# Mutating a minibinder against a Youngiibacter methionyl-tRNA formyltransferase

Target, methionyl-tRNA formyltransferase from Youngiibacter (possibly one domain): MDWDEAEHDVRKLYDAWIDGWNSKDAGAMAEICDENCTIIGFDGSVMRGRAEVHSTLEGIFSNNPTGRYVKSVRAVGFPADGIAIIDSVVGMVLRGKSDINPSVNAVQSMVAVNREHGWRILHFQNTPAAYHGRPLESEKLTEELRMLIPDAWYFEKN

Starting binder, 77 residues: MVEFDGFVAVADAEKNEVKVESEKGRVVYIPPSDKPIEFDGYKFRVREVEENGRVVYSLYVETPSGRRFVFDVRPEN

Structure prediction before any mutation:
Amino acid sequence: MDWDEAEHDVRKLYDAWIDGWNSKDAGAMAEICDENCTIIGFDGSVMRGRAEVHSTLEGIFSNNPTGRYVKSVRAVGFPADGIAIIDSVVGMVLRGKSDINPSVNAVQSMVAVNREHGWRILHFQNTPAAYHGRPLESEKLTEELRMLIPDAWYFEKN
Amino acid sequence: MVEFDGFVAVADAEKNEVKVESEKGRVVYIPPSDKPIEFDGYKFRVREVEENGRVVYSLYVETPSGRRFVFDVRPEN
């Protein structure tokens, strides 16, 4: 089973995506996208292609006090050679706060493809974890994500 | 707890194992190992990893049709 290297690389791709957001680094985030990527945001917005990802994220980071994600990968699947799917959940600590804001918890799906130059994001969906009519499930998710906040963040108050 | 293809997987950090239960109630207990086991036509293997100072069990699954998954199973305690 030689998928250990692919699993490692794909997890690092997802780490780089989240780290890019947390560092407000639009260039780093765009660089790991496939040129034919589709990125679907929390609000239903859509970015298509690496250039639009770069310019849109630059605008977002320049104009908004974006928060930082904590992440919890749930699964990595390999439906075919050179294709991987990561399922993850995330919570956000808003700028100036110390705790998860449950209203922006999300379920994320990332489709990665292995190209000549390595793994790239082909498709990404950032879906609100609404849990309509199920507040206990929302609270459980928030509690799980709360445990993933780095200790250092409490002292930074970002 | 993780659910996939009718299985339920639960991690126990005290016993250092993942319990996998099939739809028909058959159960296997899988400690971390480099050797996969076969159960109901699936191949399972568990690795112990660390996430933010806590233990996580990566459950590697190969289905009878050859599909491959890694599920991160987090102990509830």

The site centers on a target strand, S72 to F78, flanked by a helix bearing W3, D4, E7 and R11 and another bearing M147 and L148. Binder residues 68, 70 and 72 pair with that strand through backbone hydrogen bonds to target F78, V76 and R74. All structures and binding effects here are computed, not measured, and could be wrong.

Each variant is built on, and compared with, the parent sequence, meaning the best design so far.

## P32A and V70T

With P32A and V70T, predicted binding suffers badly. Binder position 32 is a loop residue with no steady target contact. T70 keeps its backbone bond to target V76 and hydrogen-bonds to target E7, but lacks valine's packing on target W3. Binder Y60 also loses both W3 and E7, so the new hydroxyl may be unsettling its neighbor.

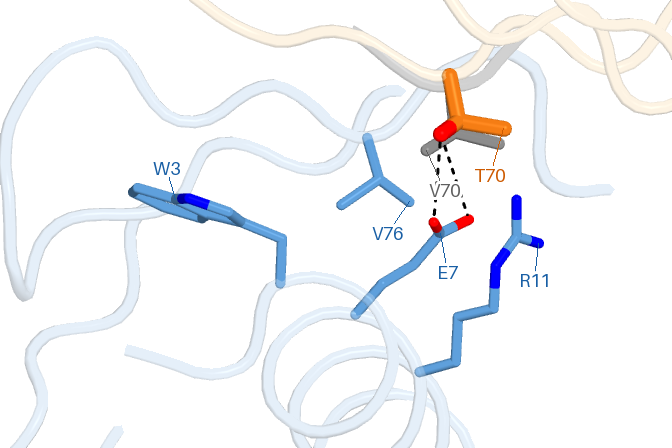
V70T near target W3, E7, R11 and V76, with the old side chain gray, the new one orange and target residues blue. These views use one predicted model apiece and draw its polar contacts as dashes; the discussion ignores those that don't recur across predictions.

## V8T and V70T

Under V8T and V70T, predicted affinity goes down sharply. Binder position 8, on strand 2, stays off the interface. T70 again gives up target W3 and bonds to target E7, while binder Y60 loses E7. The repetition suggests that threonine and tyrosine compete for one carboxylate, though neither variant tests V70T alone.

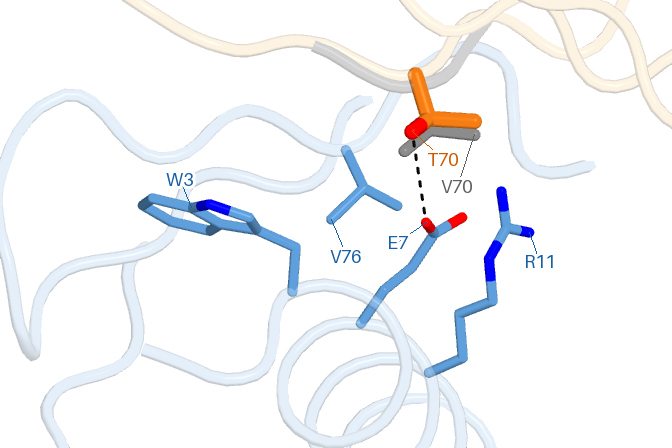
V70T with target W3, E7, R11 and V76.

## N52Y and R68W

Modelled affinity following N52Y and R68W decreases relative to the parent sequence. Binder loop residue 52 trades a hydrogen bond to the target M147 backbone for packing on target L148. W68 touches target W3 and F78 just as arginine does. Either the lost bond or the bulky ring could be responsible.

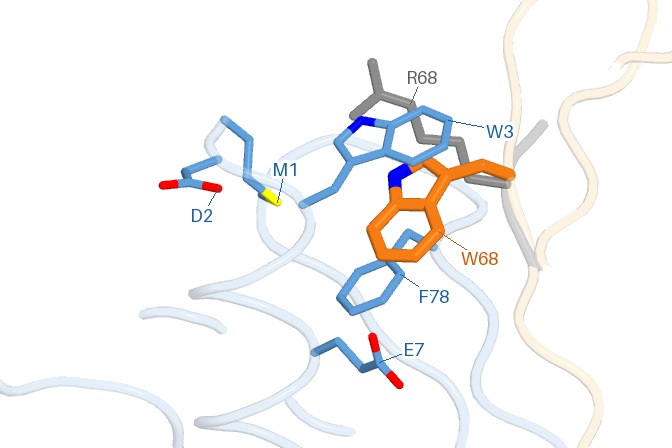
R68W with target M1, D2, W3, E7 and F78.

## S58H and E62I

With S58H and E62I, predicted binding improves. On binder strand 7, serine hardly reaches target R11, whereas histidine rests against it. I62 drops a faint contact with target M1, and removes a negative charge near an acidic helix, which may also help. Binder D72 gains packing on target V73, while binder E51 and R54 let go of target L148 and M147. Both mutations enter the parent sequence.

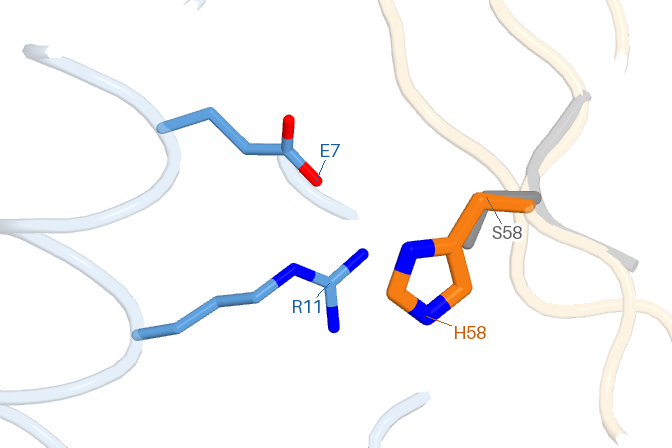
S58H with target E7 and R11.

## F69L, D72E, R74E and E76D

Under F69L, D72E, R74E and E76D, predicted affinity falls steeply, and the variant has no reliable docked position. In the parent sequence, binder F69 lies on target G77, D72 forms a salt bridge with target R11, and R74 bonds to target S72 and V73; binder E76 is unengaged. Disturbing several contacts along the paired strand may be too much, but no single mutation can be blamed.

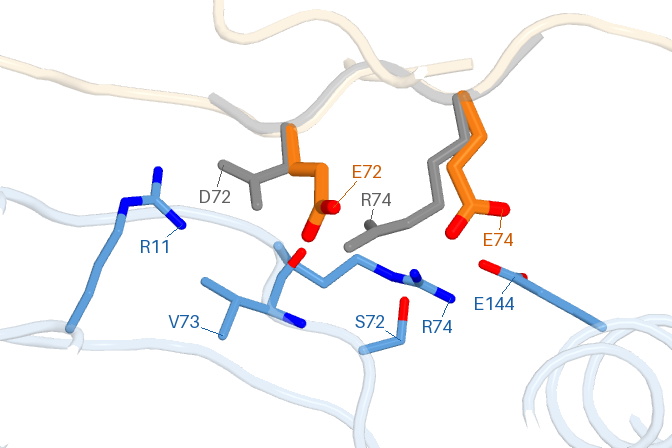
R74E and D72E, laid onto the parent sequence's pose, with target R11, S72, V73, R74 and E144.

## R47A and F69L

Computed affinity following R47A and F69L is maintained. A47, on binder strand 6, gives up a salt bridge to target D4, and L69 only grazes target W3, V76 and G77. Binder R68 also stops packing on target F78. These contacts look dispensable, perhaps in part because binder R45 still pairs with D4. The parent sequence stands.

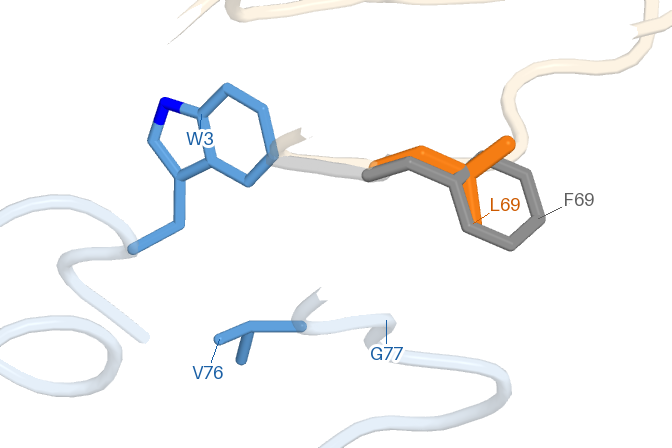
F69L with target W3, V76 and G77.

## E3R and E14K

With E3R and E14K, predicted binding is essentially unaffected. These binder positions, on strand 1 and in a loop, make no lasting target contact before or after. Two charge reversals away from the site appear to matter little, and neither is kept.

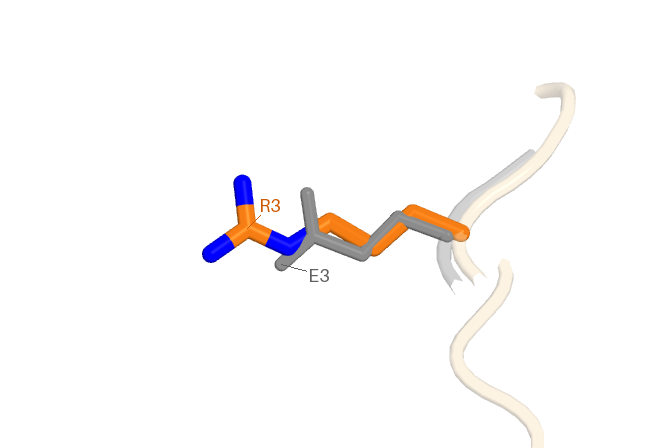
E3R, with no target residue close enough to draw.

## Y60A and V70G

Under Y60A and V70G, predicted affinity goes down sharply. Binder A60 still touches target W3 but loses tyrosine's packing and hydrogen bond with target E7. G70 retains only its backbone bond to target V76. Binder N52 regains its bond to target M147, yet stripping both side chains probably leaves the W3/E7 patch too bare.

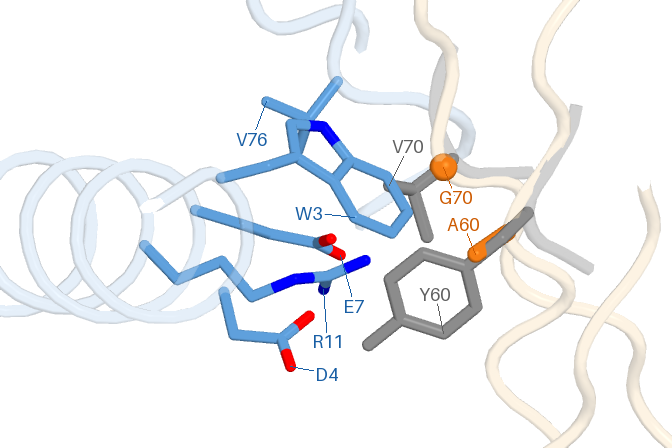
V70G and Y60A with target W3, D4, E7, R11 and V76.

## R68Q and E76L

Modelled affinity following R68Q and E76L stays level, and the parent sequence is unchanged. Binder Q68 loses side-chain packing on target F78 but keeps the backbone bond to it, along with packing on target W3. Binder position 76 remains unengaged. A positive charge at 68 seems optional.

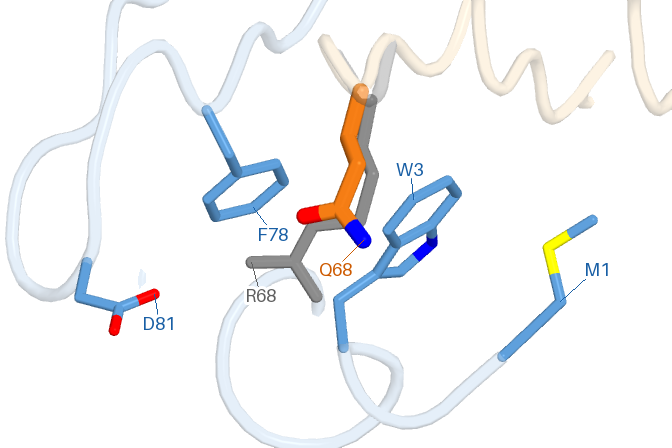
R68Q with target M1, W3, F78 and D81.

## Y60K and F71Y

With Y60K and F71Y, predicted binding improves. Binder K60 still packs on target W3, and replaces tyrosine's hydrogen bond with salt bridges to target D4 and E7. Lysine plausibly suits this spot, offering a hydrocarbon stem to the indole and a positive tip to the acids. Y71 sits on target A75 as phenylalanine does, though its share cannot be separated. Binder R54 recovers target M147. Both mutations are carried forward.

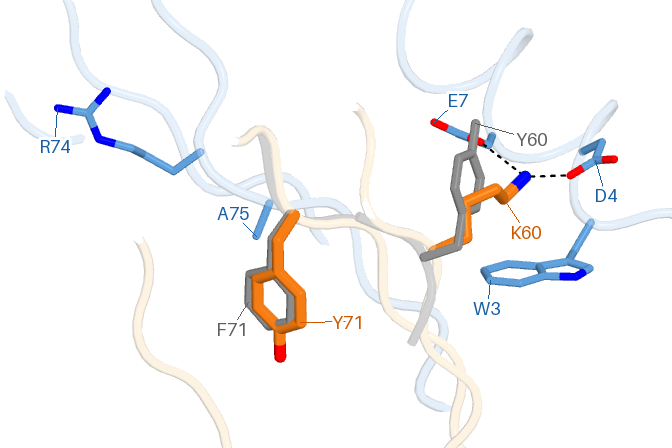
Y60K and F71Y with target W3, D4, E7, R74 and A75.

## N52H, F69I, V70E and D72K

Under N52H, F69I, V70E and D72K, predicted affinity drops heavily. Binder E70 gains a salt bridge to target R11, but leaves target W3 and sets a negative charge beside target E7. K72 forfeits aspartate's bridge to R11 and bonds to target S72, which binder R74 stops doing. Binder H58 loses R11, and R68 loses packing on target F78. H52 engages target L148, and I69 stays on target G77. Mismatched charges at 70 and 72 are the likeliest cause.

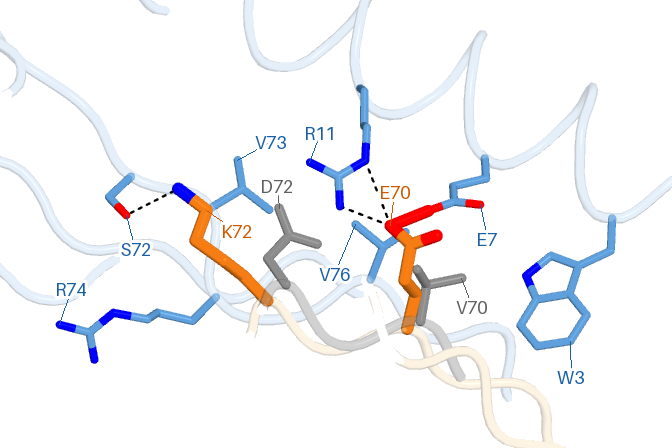
V70E and D72K with target W3, E7, R11, S72, V73, R74 and V76.

## S33D, R67L, R68K and V70T

Computed affinity following S33D, R67L, R68K and V70T increases over the parent sequence. Binder L67 adds hydrophobic packing on target P79, where arginine has no steady contact. K68 keeps target W3 and the backbone bond to target F78, but loses F78 packing and a salt bridge to target D81. Binder D33 is off the interface.

T70 again exchanges W3 packing for a hydrogen bond to target E7, but this time binder position 60 keeps its contacts. Flexible lysine may share E7 more readily than tyrosine can. All four mutations are adopted, with none isolated as the cause.

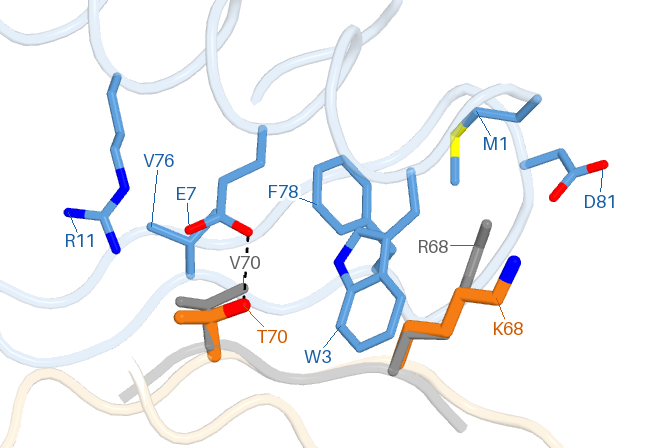
V70T and R68K with target M1, W3, E7, R11, V76, F78 and D81.

## H58Y and K68W

With H58Y and K68W, predicted binding suffers. Binder Y58 adds a hydrogen bond to target R11, and W68 extends its packing from target W3 to M1, D2 and F78. These added contacts do not explain the decline, although both variants containing W68 fare worse.

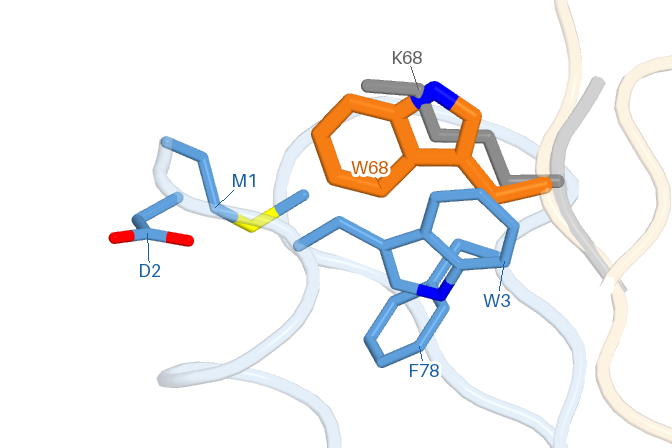
K68W with target M1, D2, W3 and F78.

## V8L and K68R

Under V8L and K68R, predicted affinity holds steady. Binder position 8 remains clear of the target, and R68 reproduces lysine's packing on target W3 and backbone bond to target F78. The two long basic residues look interchangeable here, and the parent sequence stays.

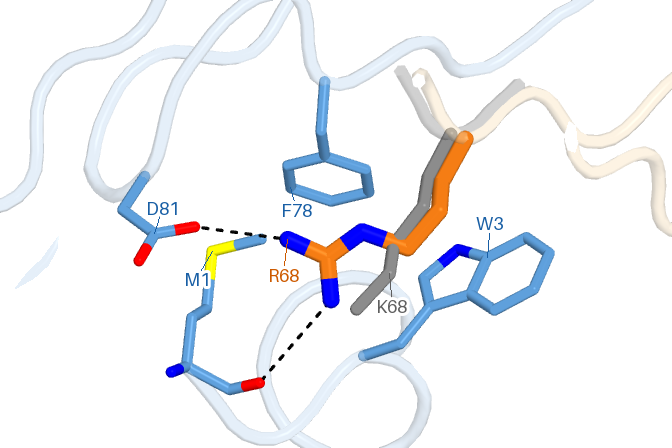
K68R with target M1, W3, F78 and D81.

## H58R and K68R

Modelled affinity following H58R and K68R is about the same as the parent sequence's. Binder R58 still packs on target R11, now with like charges close together, and R68 again mirrors lysine. Binder E76 picks up a salt bridge to target K140, which might offset any repulsion. Neither mutation is retained.

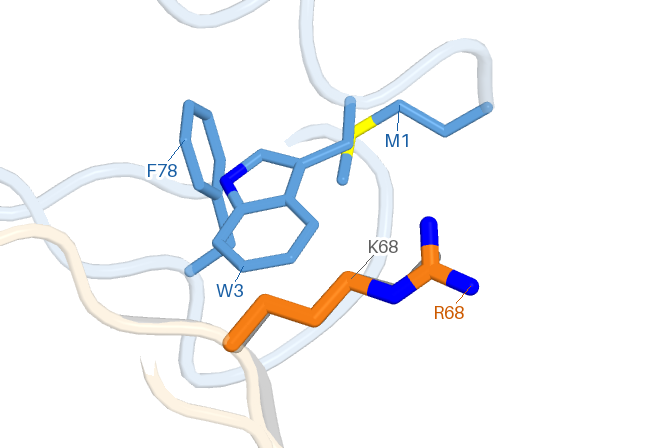
K68R with target M1, W3 and F78.

## H58L, L67M, F69Y and R74E

With H58L, L67M, F69Y and R74E, predicted binding weakens. Binder L58 makes only glancing contact with target R11. Binder E74 escapes the like charge of target R74 and still bonds to target S72, but loses packing on S72 and the bond to the target V73 backbone. M67 and Y69 preserve contact with target P79 and G77, so the losses at 58 and 74 are the more plausible explanation.

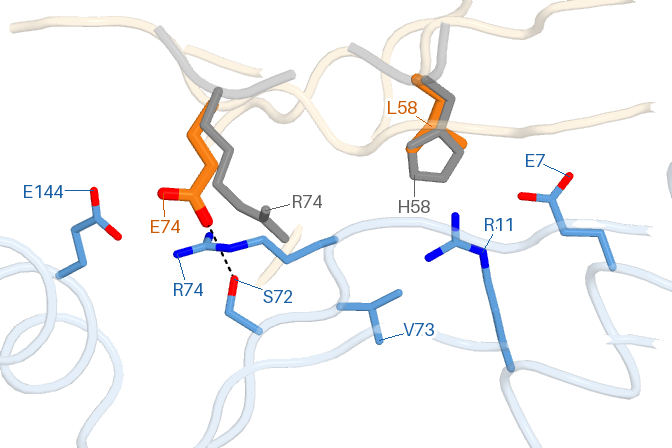
R74E and H58L with target E7, R11, S72, V73, R74 and E144.

## R54H and E76L

Under R54H and E76L, predicted affinity holds steady. The shorter binder H54 only brushes target M147, on which arginine packs, and L76 finds no partner. This outlying contact appears to contribute little, and the parent sequence is retained.

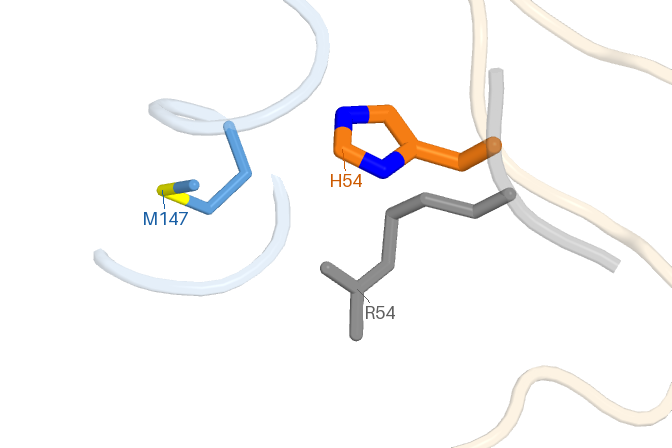
R54H with target M147.

## The final design and what the target wants

The best design carries S33D, S58H, Y60K, E62I, R67L, R68K, V70T and F71Y. It is predicted to bind far better than the start, with a confidently modelled interface.

Final binder: MVEFDGFVAVADAEKNEVKVESEKGRVVYIPPDDKPIEFDGYKFRVREVEENGRVVYHLKVITPSGLKFTYDVRPEN

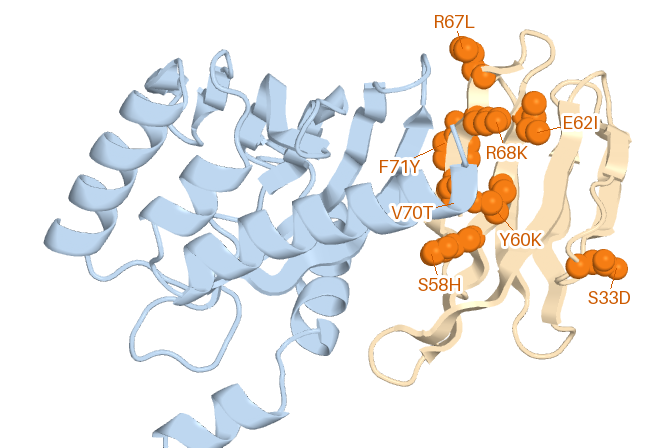
The final complex, with the target pale blue, the binder pale orange and side chains that differ from the start as orange spheres.

The predictions favor a binder strand paired with target R74, V76 and F78 through positions 72, 70 and 68, with side chains matched to the adjacent helix. For the target's W3/D4/E7 patch, they favor lysine at binder position 60, supported by R45 at D4 and by I62, which packs on W3 in the final model. Position 70 suits a small branched residue: valine, or threonine when 60 is lysine. Position 68 tolerates lysine, arginine or glutamine.

Target R11 is best served by binder D72 for a salt bridge and H58 for packing, with arginine tolerated at 58. Along the strand, the favored design puts leucine at 67 against target P79, an aromatic at 71 against target A75, and arginine at 74 against target S72 and V73.

The changes to avoid, all seen only in combination, are threonine at 70 alongside Y60, shrinking 60 and 70 together, glutamate at 70 with lysine at 72, tryptophan at 68 and glutamate at 74.